Designing a minibinder against a Hymenobacter DUF1801 protein

How does a small protein grip a beta sheet that mixes aromatic rings with charged and polar groups? It has to cover the greasy surfaces while compensating the polar ones for the water they lose. That is the problem posed by our target, a DUF1801 domain-containing protein from Hymenobacter.

Here is the target: MPKSDTLSQQIQQELRQQLQAVGSLSDSCQEIVTEQLTACLPLLLSLQPTRVSGWQDKLYHGAHLIIDFRNDCQLTVAEYCPAKDAAPDAADTRIFIHRRGTLQSYLACHHTKLEAALQRTLPTLAAGLAAMS

And here is the 75-residue starting binder: MRKFKIDAVLPYKYEEGGKEREQYSVAVKFDDAEDPDDFSFATIYLDNDKPEIESPGDSISEEELKEIYKQVFNN

The two are predicted to dock like this:
């Protein structure tokens, strides 16, 4: 696996690629999501991620950043283009934690709250990393 | 059949018994949900010849699962 500085760069690069590739996310949304996730990188890196990848949900116009950890734990941050008639603060961001095929946590928030939402999910991720089986 | 909206489709990969397993986790909001945070979940397994969908609980009917599958794959 790459060293943590390299993995930090890979996470940021993957996020930007996925956000840009959706094509319908505003520049403001993309910048805010990137800033919010970057602020969480020291905490995420302290949990020793092993792989980063991305995925585009073309059906629902979503950018997915996927960060794998040991013990088959996975964190997904997904950013969706808001519906045309959505409220200004409608939840357009999803945070998922899986372990060994089982969903451990699901949060929905507005993209301006991504940093706080990630901080709220970290105990669930840490518990999965520590789980014996 | 209840009306629903798919709230998220998330890919998930993991290793089990030396094989890579692949699935989608599908978050669904049904029209009978009483709470804004009340989501239902389906899993679509992608590592078989034909993708299969199931609900790990019993809250989603077979008819509803077929429609969820259809909406995820027929875009």

The structures are models, and every effect on binding comes from a calculation rather than an experiment. The binder meets the target mainly through its first strand. Each mutant is made from the current lead, the best design so far. Edited residues always belong to the binder, and the partners they touch to the target.

We begin with Pro11 to Arg, in the first strand, where proline rests against the target's Trp55 and His64. Against the starting design, this mutant is predicted to bind tighter. Arginine keeps only the Trp55 contact, so the gain may come from a backbone better suited to a strand. We keep the edit.

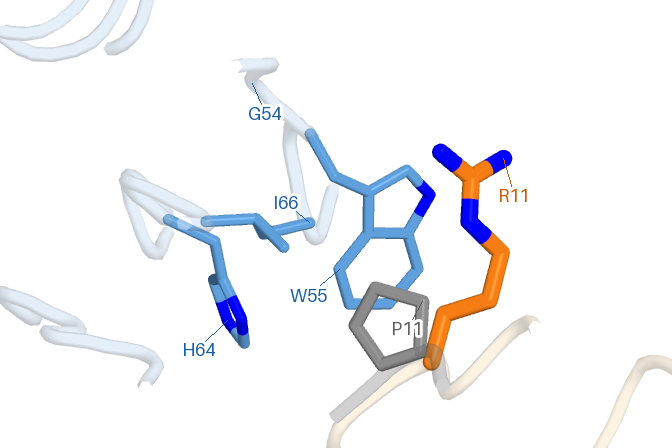
Pro11 to Arg, with the old side chain gray, the new one orange, and target residues including Trp55 and His64 blue. Throughout, dashed lines are the polar contacts of just the one model drawn; the discussion ignores those that don't recur across predictions.

Next door is Leu10 to Ala. Leucine touches His64, Thr76, Phe96 and His98. In modelled binding, the mutant far outperforms the current lead and replaces it. Alanine retains just Phe96, which suggests that leucine crowds this spot.

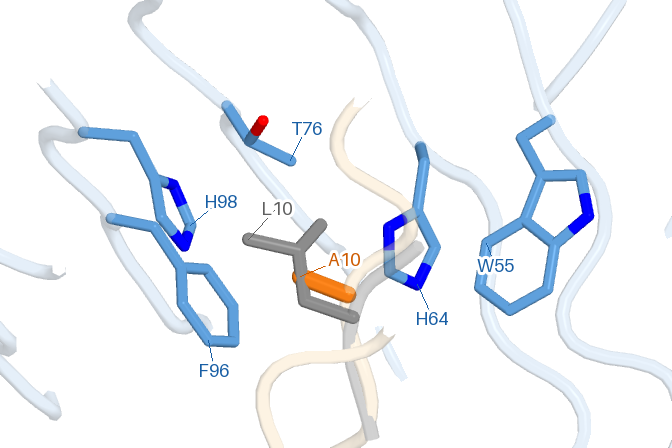
Leu10 to Ala, among the target's His64, Thr76, Phe96 and His98.

Now take Asp7 to Gly, Ala10 to Met, Tyr12 to Ala and Ala27 to Pro together. Asp7 forms a salt bridge with Arg94 and a hydrogen bond with Tyr106, and Ala10 touches Phe96. Tyr12 lies against Gln74, His98 and Gly101 and hydrogen-bonds to target backbone, while Ala27, in the second strand, touches Tyr106. With these edits, predicted engagement is greatly impaired. Methionine adds His64, but the polar contacts of Asp7 and Tyr12 vanish, and proline has no stable partner. We cannot single out a cause.

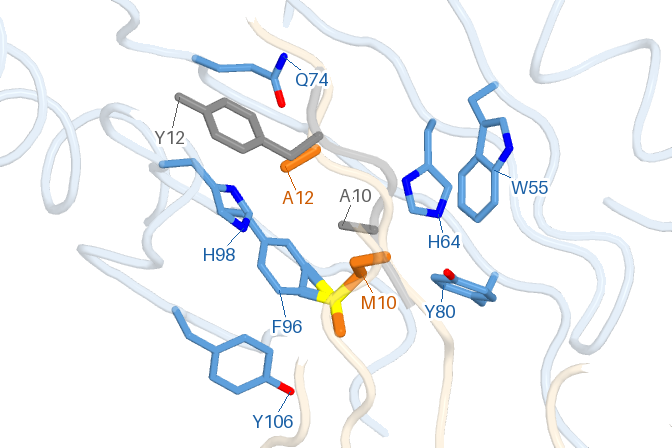
Tyr12 to Ala and Ala10 to Met, near the target's His64, Phe96 and His98.

Consider Ala8 to Leu, where alanine nestles among Tyr80, Phe96 and Tyr106. The target is expected to find this mutant a far looser partner. Leucine additionally reaches His64 and Arg94, but probably needs more room than these rings comfortably allow.

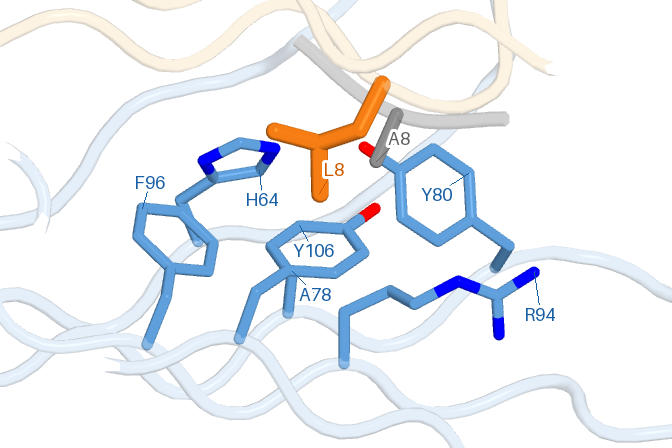
Ala8 to Leu, among the target's Tyr80, Arg94, Phe96 and Tyr106.

Farther along the strand comes Glu15 to Asn. Glutamate only grazes the target's Asp72. The bottom line is improved predicted binding, and the edit stays. Asn15 makes a backbone hydrogen bond to Asp72, and removing a negative charge beside that aspartate may also help.

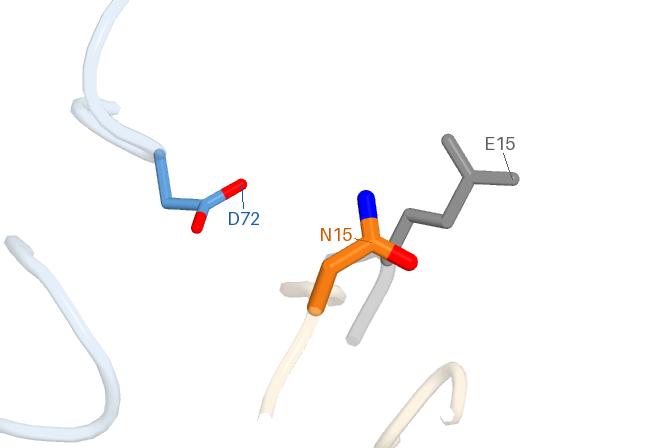
Glu15 to Asn, beside the target's Asp72.

Ala8 to Met returns us to the alanine facing Tyr80, Phe96 and Tyr106. We would expect this mutant to bind much more weakly than the current lead. Methionine touches the same rings, but the binder's Tyr12 loses its hydrogen bond to Gly101, and its Tyr24 leaves Trp55. Even flexible bulk here seems to disturb the fit.

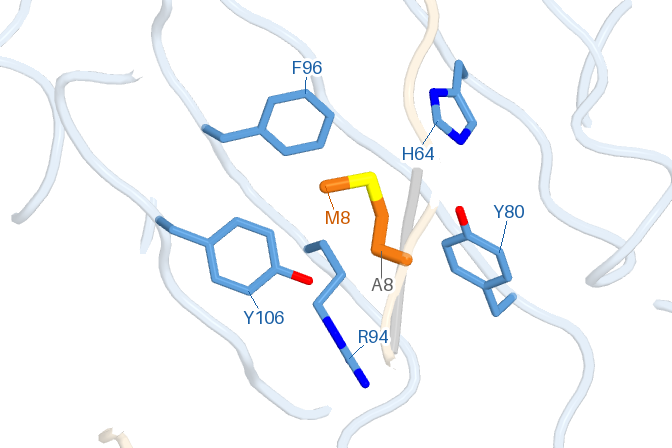
Ala8 to Met, among the target's Tyr80, Phe96 and Tyr106.

What about Ala8 to Gly, which takes the methyl group away from those rings? Mutant and current lead are predicted to bind about the same, so alanine remains. Glycine hardly reaches the rings, but backbone hydrogen bonds appear from the binder's Asp7 to Arg94 and its Val9 to Tyr80, perhaps offsetting the lost packing.

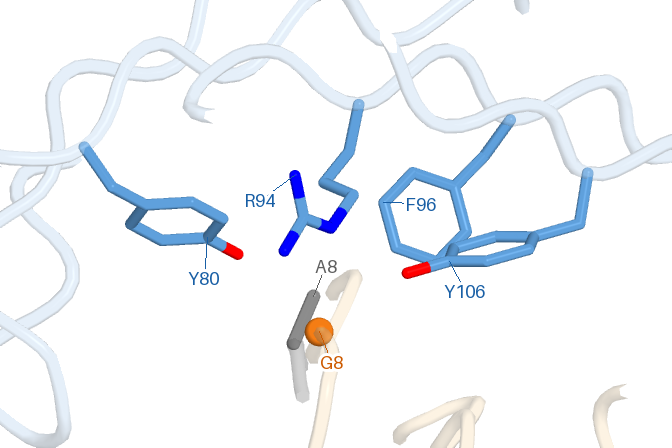
Ala8 to Gly, with the target's Tyr80, Arg94, Phe96 and Tyr106.

The next mutant combines Ile6 to Met, Val9 to Lys, Arg11 to Tyr and Ala27 to Leu. Ile6 touches Tyr60, Arg11 touches Trp55 and Ala27 touches Tyr106, while Val9 skims the surface around Trp55 and Asp57. Its computed binding falls far short of the current lead's. Lysine gains a salt bridge with Asp57 and leucine reaches Phe96, but the binder's Phe41 loses Tyr106 and its Tyr12 loses the bond to Gly101. The added bulk may cost more than the new contacts repay.

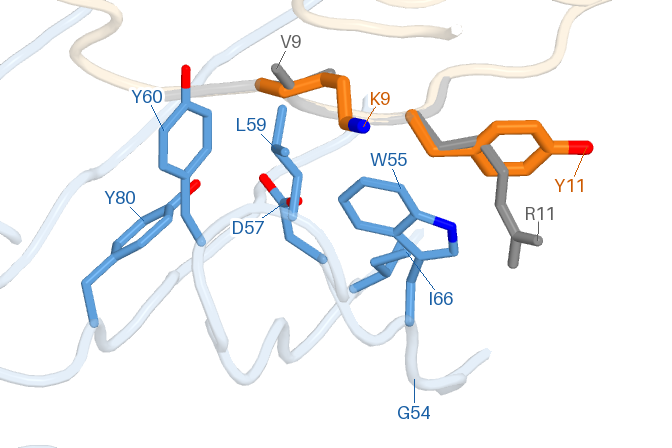
Val9 to Lys and Arg11 to Tyr, near the target's Trp55 and Asp57.

Now we try Asp7 to Glu, Arg11 to Glu, Tyr12 to Gln and Ser25 to Pro. The old residues engage Arg94 and Tyr106, Trp55, the region around Gly101, and His98, respectively. Engagement is predicted to be severely impaired. No reliable bound arrangement emerges, so contacts cannot explain this, although proline could well disrupt the second strand.

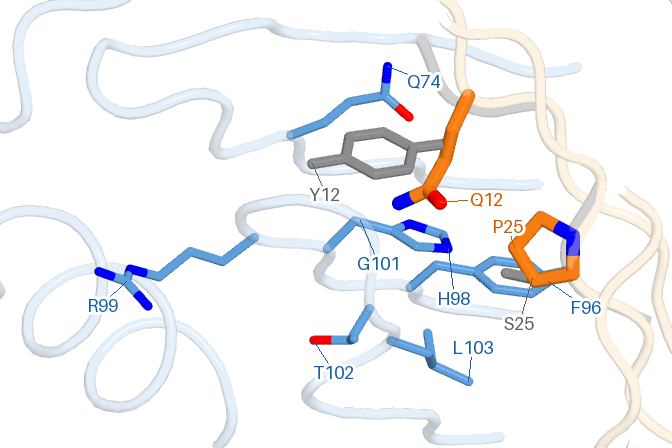
Tyr12 to Gln and Ser25 to Pro, overlaid on the current lead's pose near the target's Gln74, His98 and Gly101.

Another combination is Ala8 to Gly, Tyr12 to Val, Tyr24 to Gln and Gln71 to Arg. Ala8 faces its aromatic cluster, and Tyr12 bonds to the backbone of Asp72, Arg100 and Gly101. Tyr24, in the second strand, leans on Trp55, and Gln71, in the helix, brushes Leu59. The target is expected to find this a tighter partner, and all four edits carry forward. Val12 touches only His98, while Gln24 and Arg71 keep their predecessors' partners. The binder's Asp7 gains a backbone hydrogen bond to Arg94, and its Val9 settles against Trp55 and Asp57. The strand may sit better, but glycine alone makes little difference, and no single edit earns the credit.

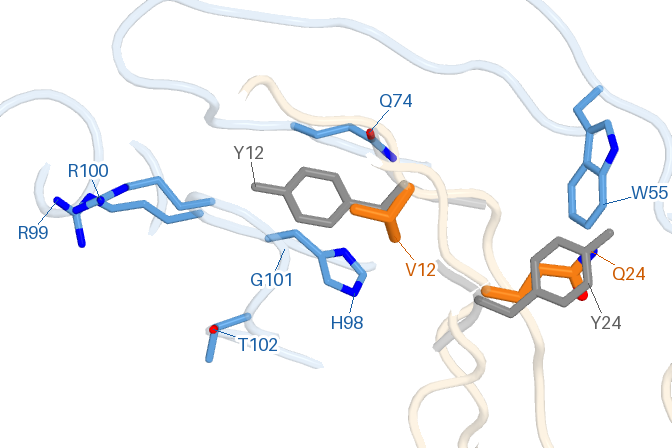
Tyr12 to Val and Tyr24 to Gln, with the target's Trp55, His98 and Gly101.

Then comes Val9 to Trp. Valine lies on Trp55 and Asp57, with a backbone hydrogen bond to Tyr80. The upshot is poorer predicted binding. Tryptophan adds a hydrogen bond to Asp57, but the binder's Ile6 loses Leu59 and Tyr60, and its Gln24 loses Trp55. The large ring apparently displaces its neighbours.

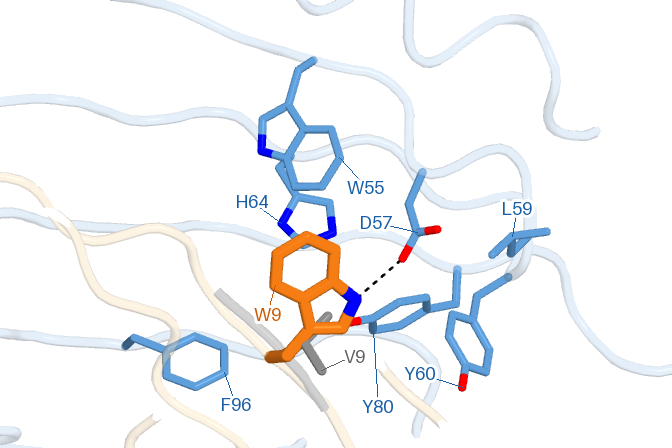
Val9 to Trp, near the target's Trp55, Asp57, Leu59 and Tyr60.

Gln24 to Arg changes another residue resting on Trp55. This mutant is predicted to bind about as well as the current lead, and glutamine stays. Arginine also lies on Trp55, so despite some shifted contacts elsewhere, the position seems tolerant.

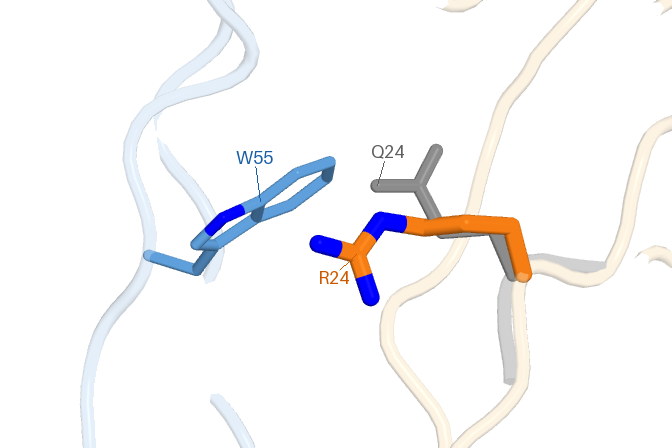
Gln24 to Arg, beside the target's Trp55.

Next are Ile6 to Gln, Val12 to Thr, Tyr14 to Leu and Phe41 to Tyr. Ile6 contacts Leu59 and Tyr60, Val12 touches His98, and Tyr14 covers Asp72, Arg100 and Gly101. Phe41, in the third strand, meets Leu103 and Tyr106. In modelled binding, the mutant greatly underperforms the current lead. It has no dependable placement, so a penalty for making nonpolar contacts more polar is only a guess.

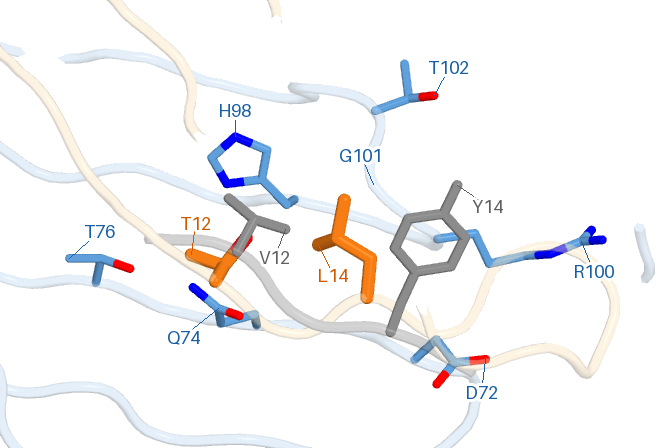
Tyr14 to Leu and Val12 to Thr, overlaid on the current lead's pose near the target's Asp72, His98 and Arg100.

Take Asp7 to Asn alone, at the residue that pairs with Arg94 and hydrogen-bonds to Tyr106. If the binder takes this on, its predicted engagement is greatly impaired, and the model cannot place it with confidence. Asparagine is nearly the same size but neutral, which points to the charge as important.

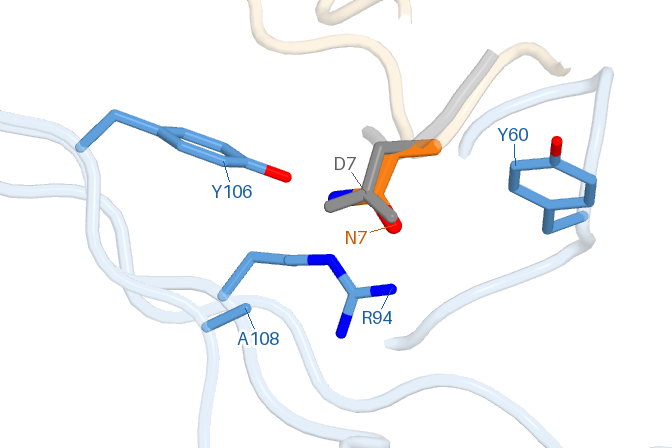
Asp7 to Asn, overlaid on the current lead's pose beside the target's Arg94 and Tyr106.

Now combine Asp7 to Val, Arg11 to Asn, Asn15 to Gln and Ala27 to Pro. Asp7 holds Arg94 and Tyr106, Arg11 contacts Trp55 and Gln74, Asn15 bonds to Asp72, and Ala27 touches Tyr106. The target is expected to find this a much looser partner. The binder sits differently, and among the edited residues only proline keeps a stable contact, with Tyr106. Losing the salt bridge plausibly contributes.

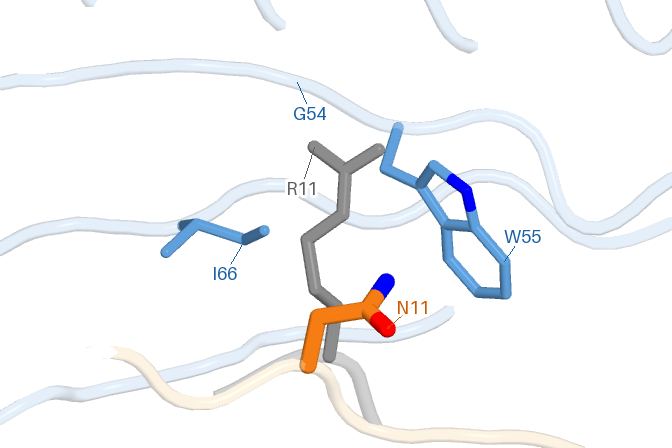
Arg11 to Asn, with the target's Gly54, Trp55 and Ile66.

Phe39 to Leu alters a binder loop where it rests on Tyr106. The verdict is essentially unaffected predicted binding, and phenylalanine stays. Leucine touches the same tyrosine, suggesting that a nonpolar group suffices without a ring.

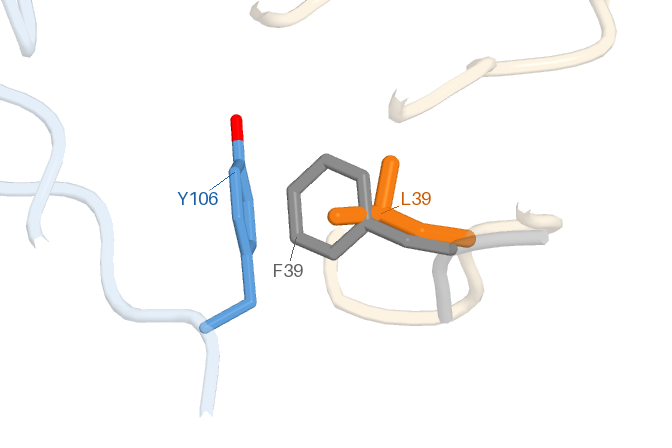
Phe39 to Leu, beside the target's Tyr106.

Asp7 to Glu lengthens the side chain that engages Arg94 and Tyr106. We would expect this mutant to bind more weakly than the current lead. Glutamate preserves the salt bridge and backbone hydrogen bond with Arg94 but loses the bond to Tyr106, so reach seems to matter alongside charge.

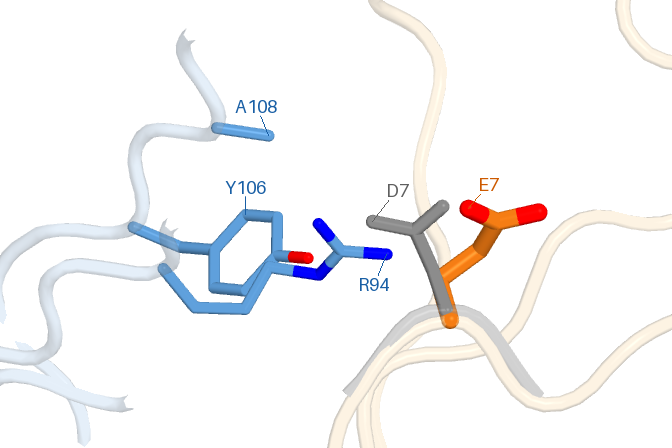
Asp7 to Glu, with the target's Arg94, Tyr106 and Ala108.

The best design overall therefore carries Ala8 to Gly, Leu10 to Ala, Pro11 to Arg, Tyr12 to Val, Glu15 to Asn, Tyr24 to Gln and Gln71 to Arg. It is predicted to bind far better than the start, with a confidently modelled interface.

Here is its sequence: MRKFKIDGVARVKYNEGGKEREQQSVAVKFDDAEDPDDFSFATIYLDNDKPEIESPGDSISEEELKEIYKRVFNN

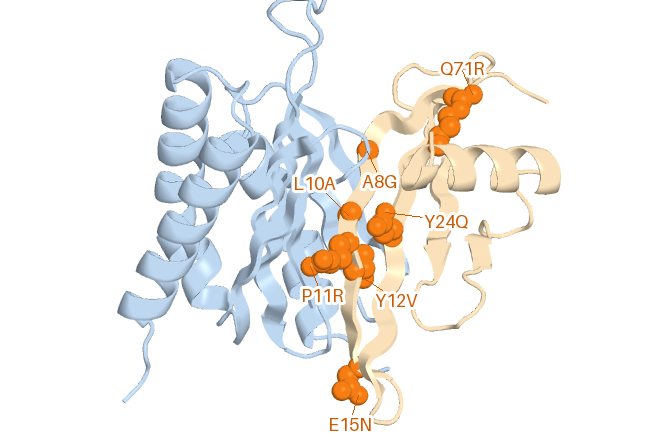
The final complex, with the target pale blue, the binder pale orange, and side chains that differ from the start as orange spheres.

So what does this target want? The predictions favor a close-lying strand, from binder position 6 to 15, secured by backbone hydrogen bonds. They favor aspartate at 7 for the target's Arg94 and Tyr106, glycine or alanine at 8, and alanine at 10. Valine is preferred to tryptophan at 9, arginine to proline at 11, and asparagine to glutamate at 15.

Around these, the binder's Ile6, Val12 and Tyr14 supply packing, its Ser25 bonds to the target's His98, and its Ala27, Phe39 and Phe41 cover the target's Tyr106. Of that group only position 39 is tested alone, and it accepts leucine. The predictions warn against removing the charge at 7 or putting bulk at 8 through 10, even when the larger side chain makes new contacts.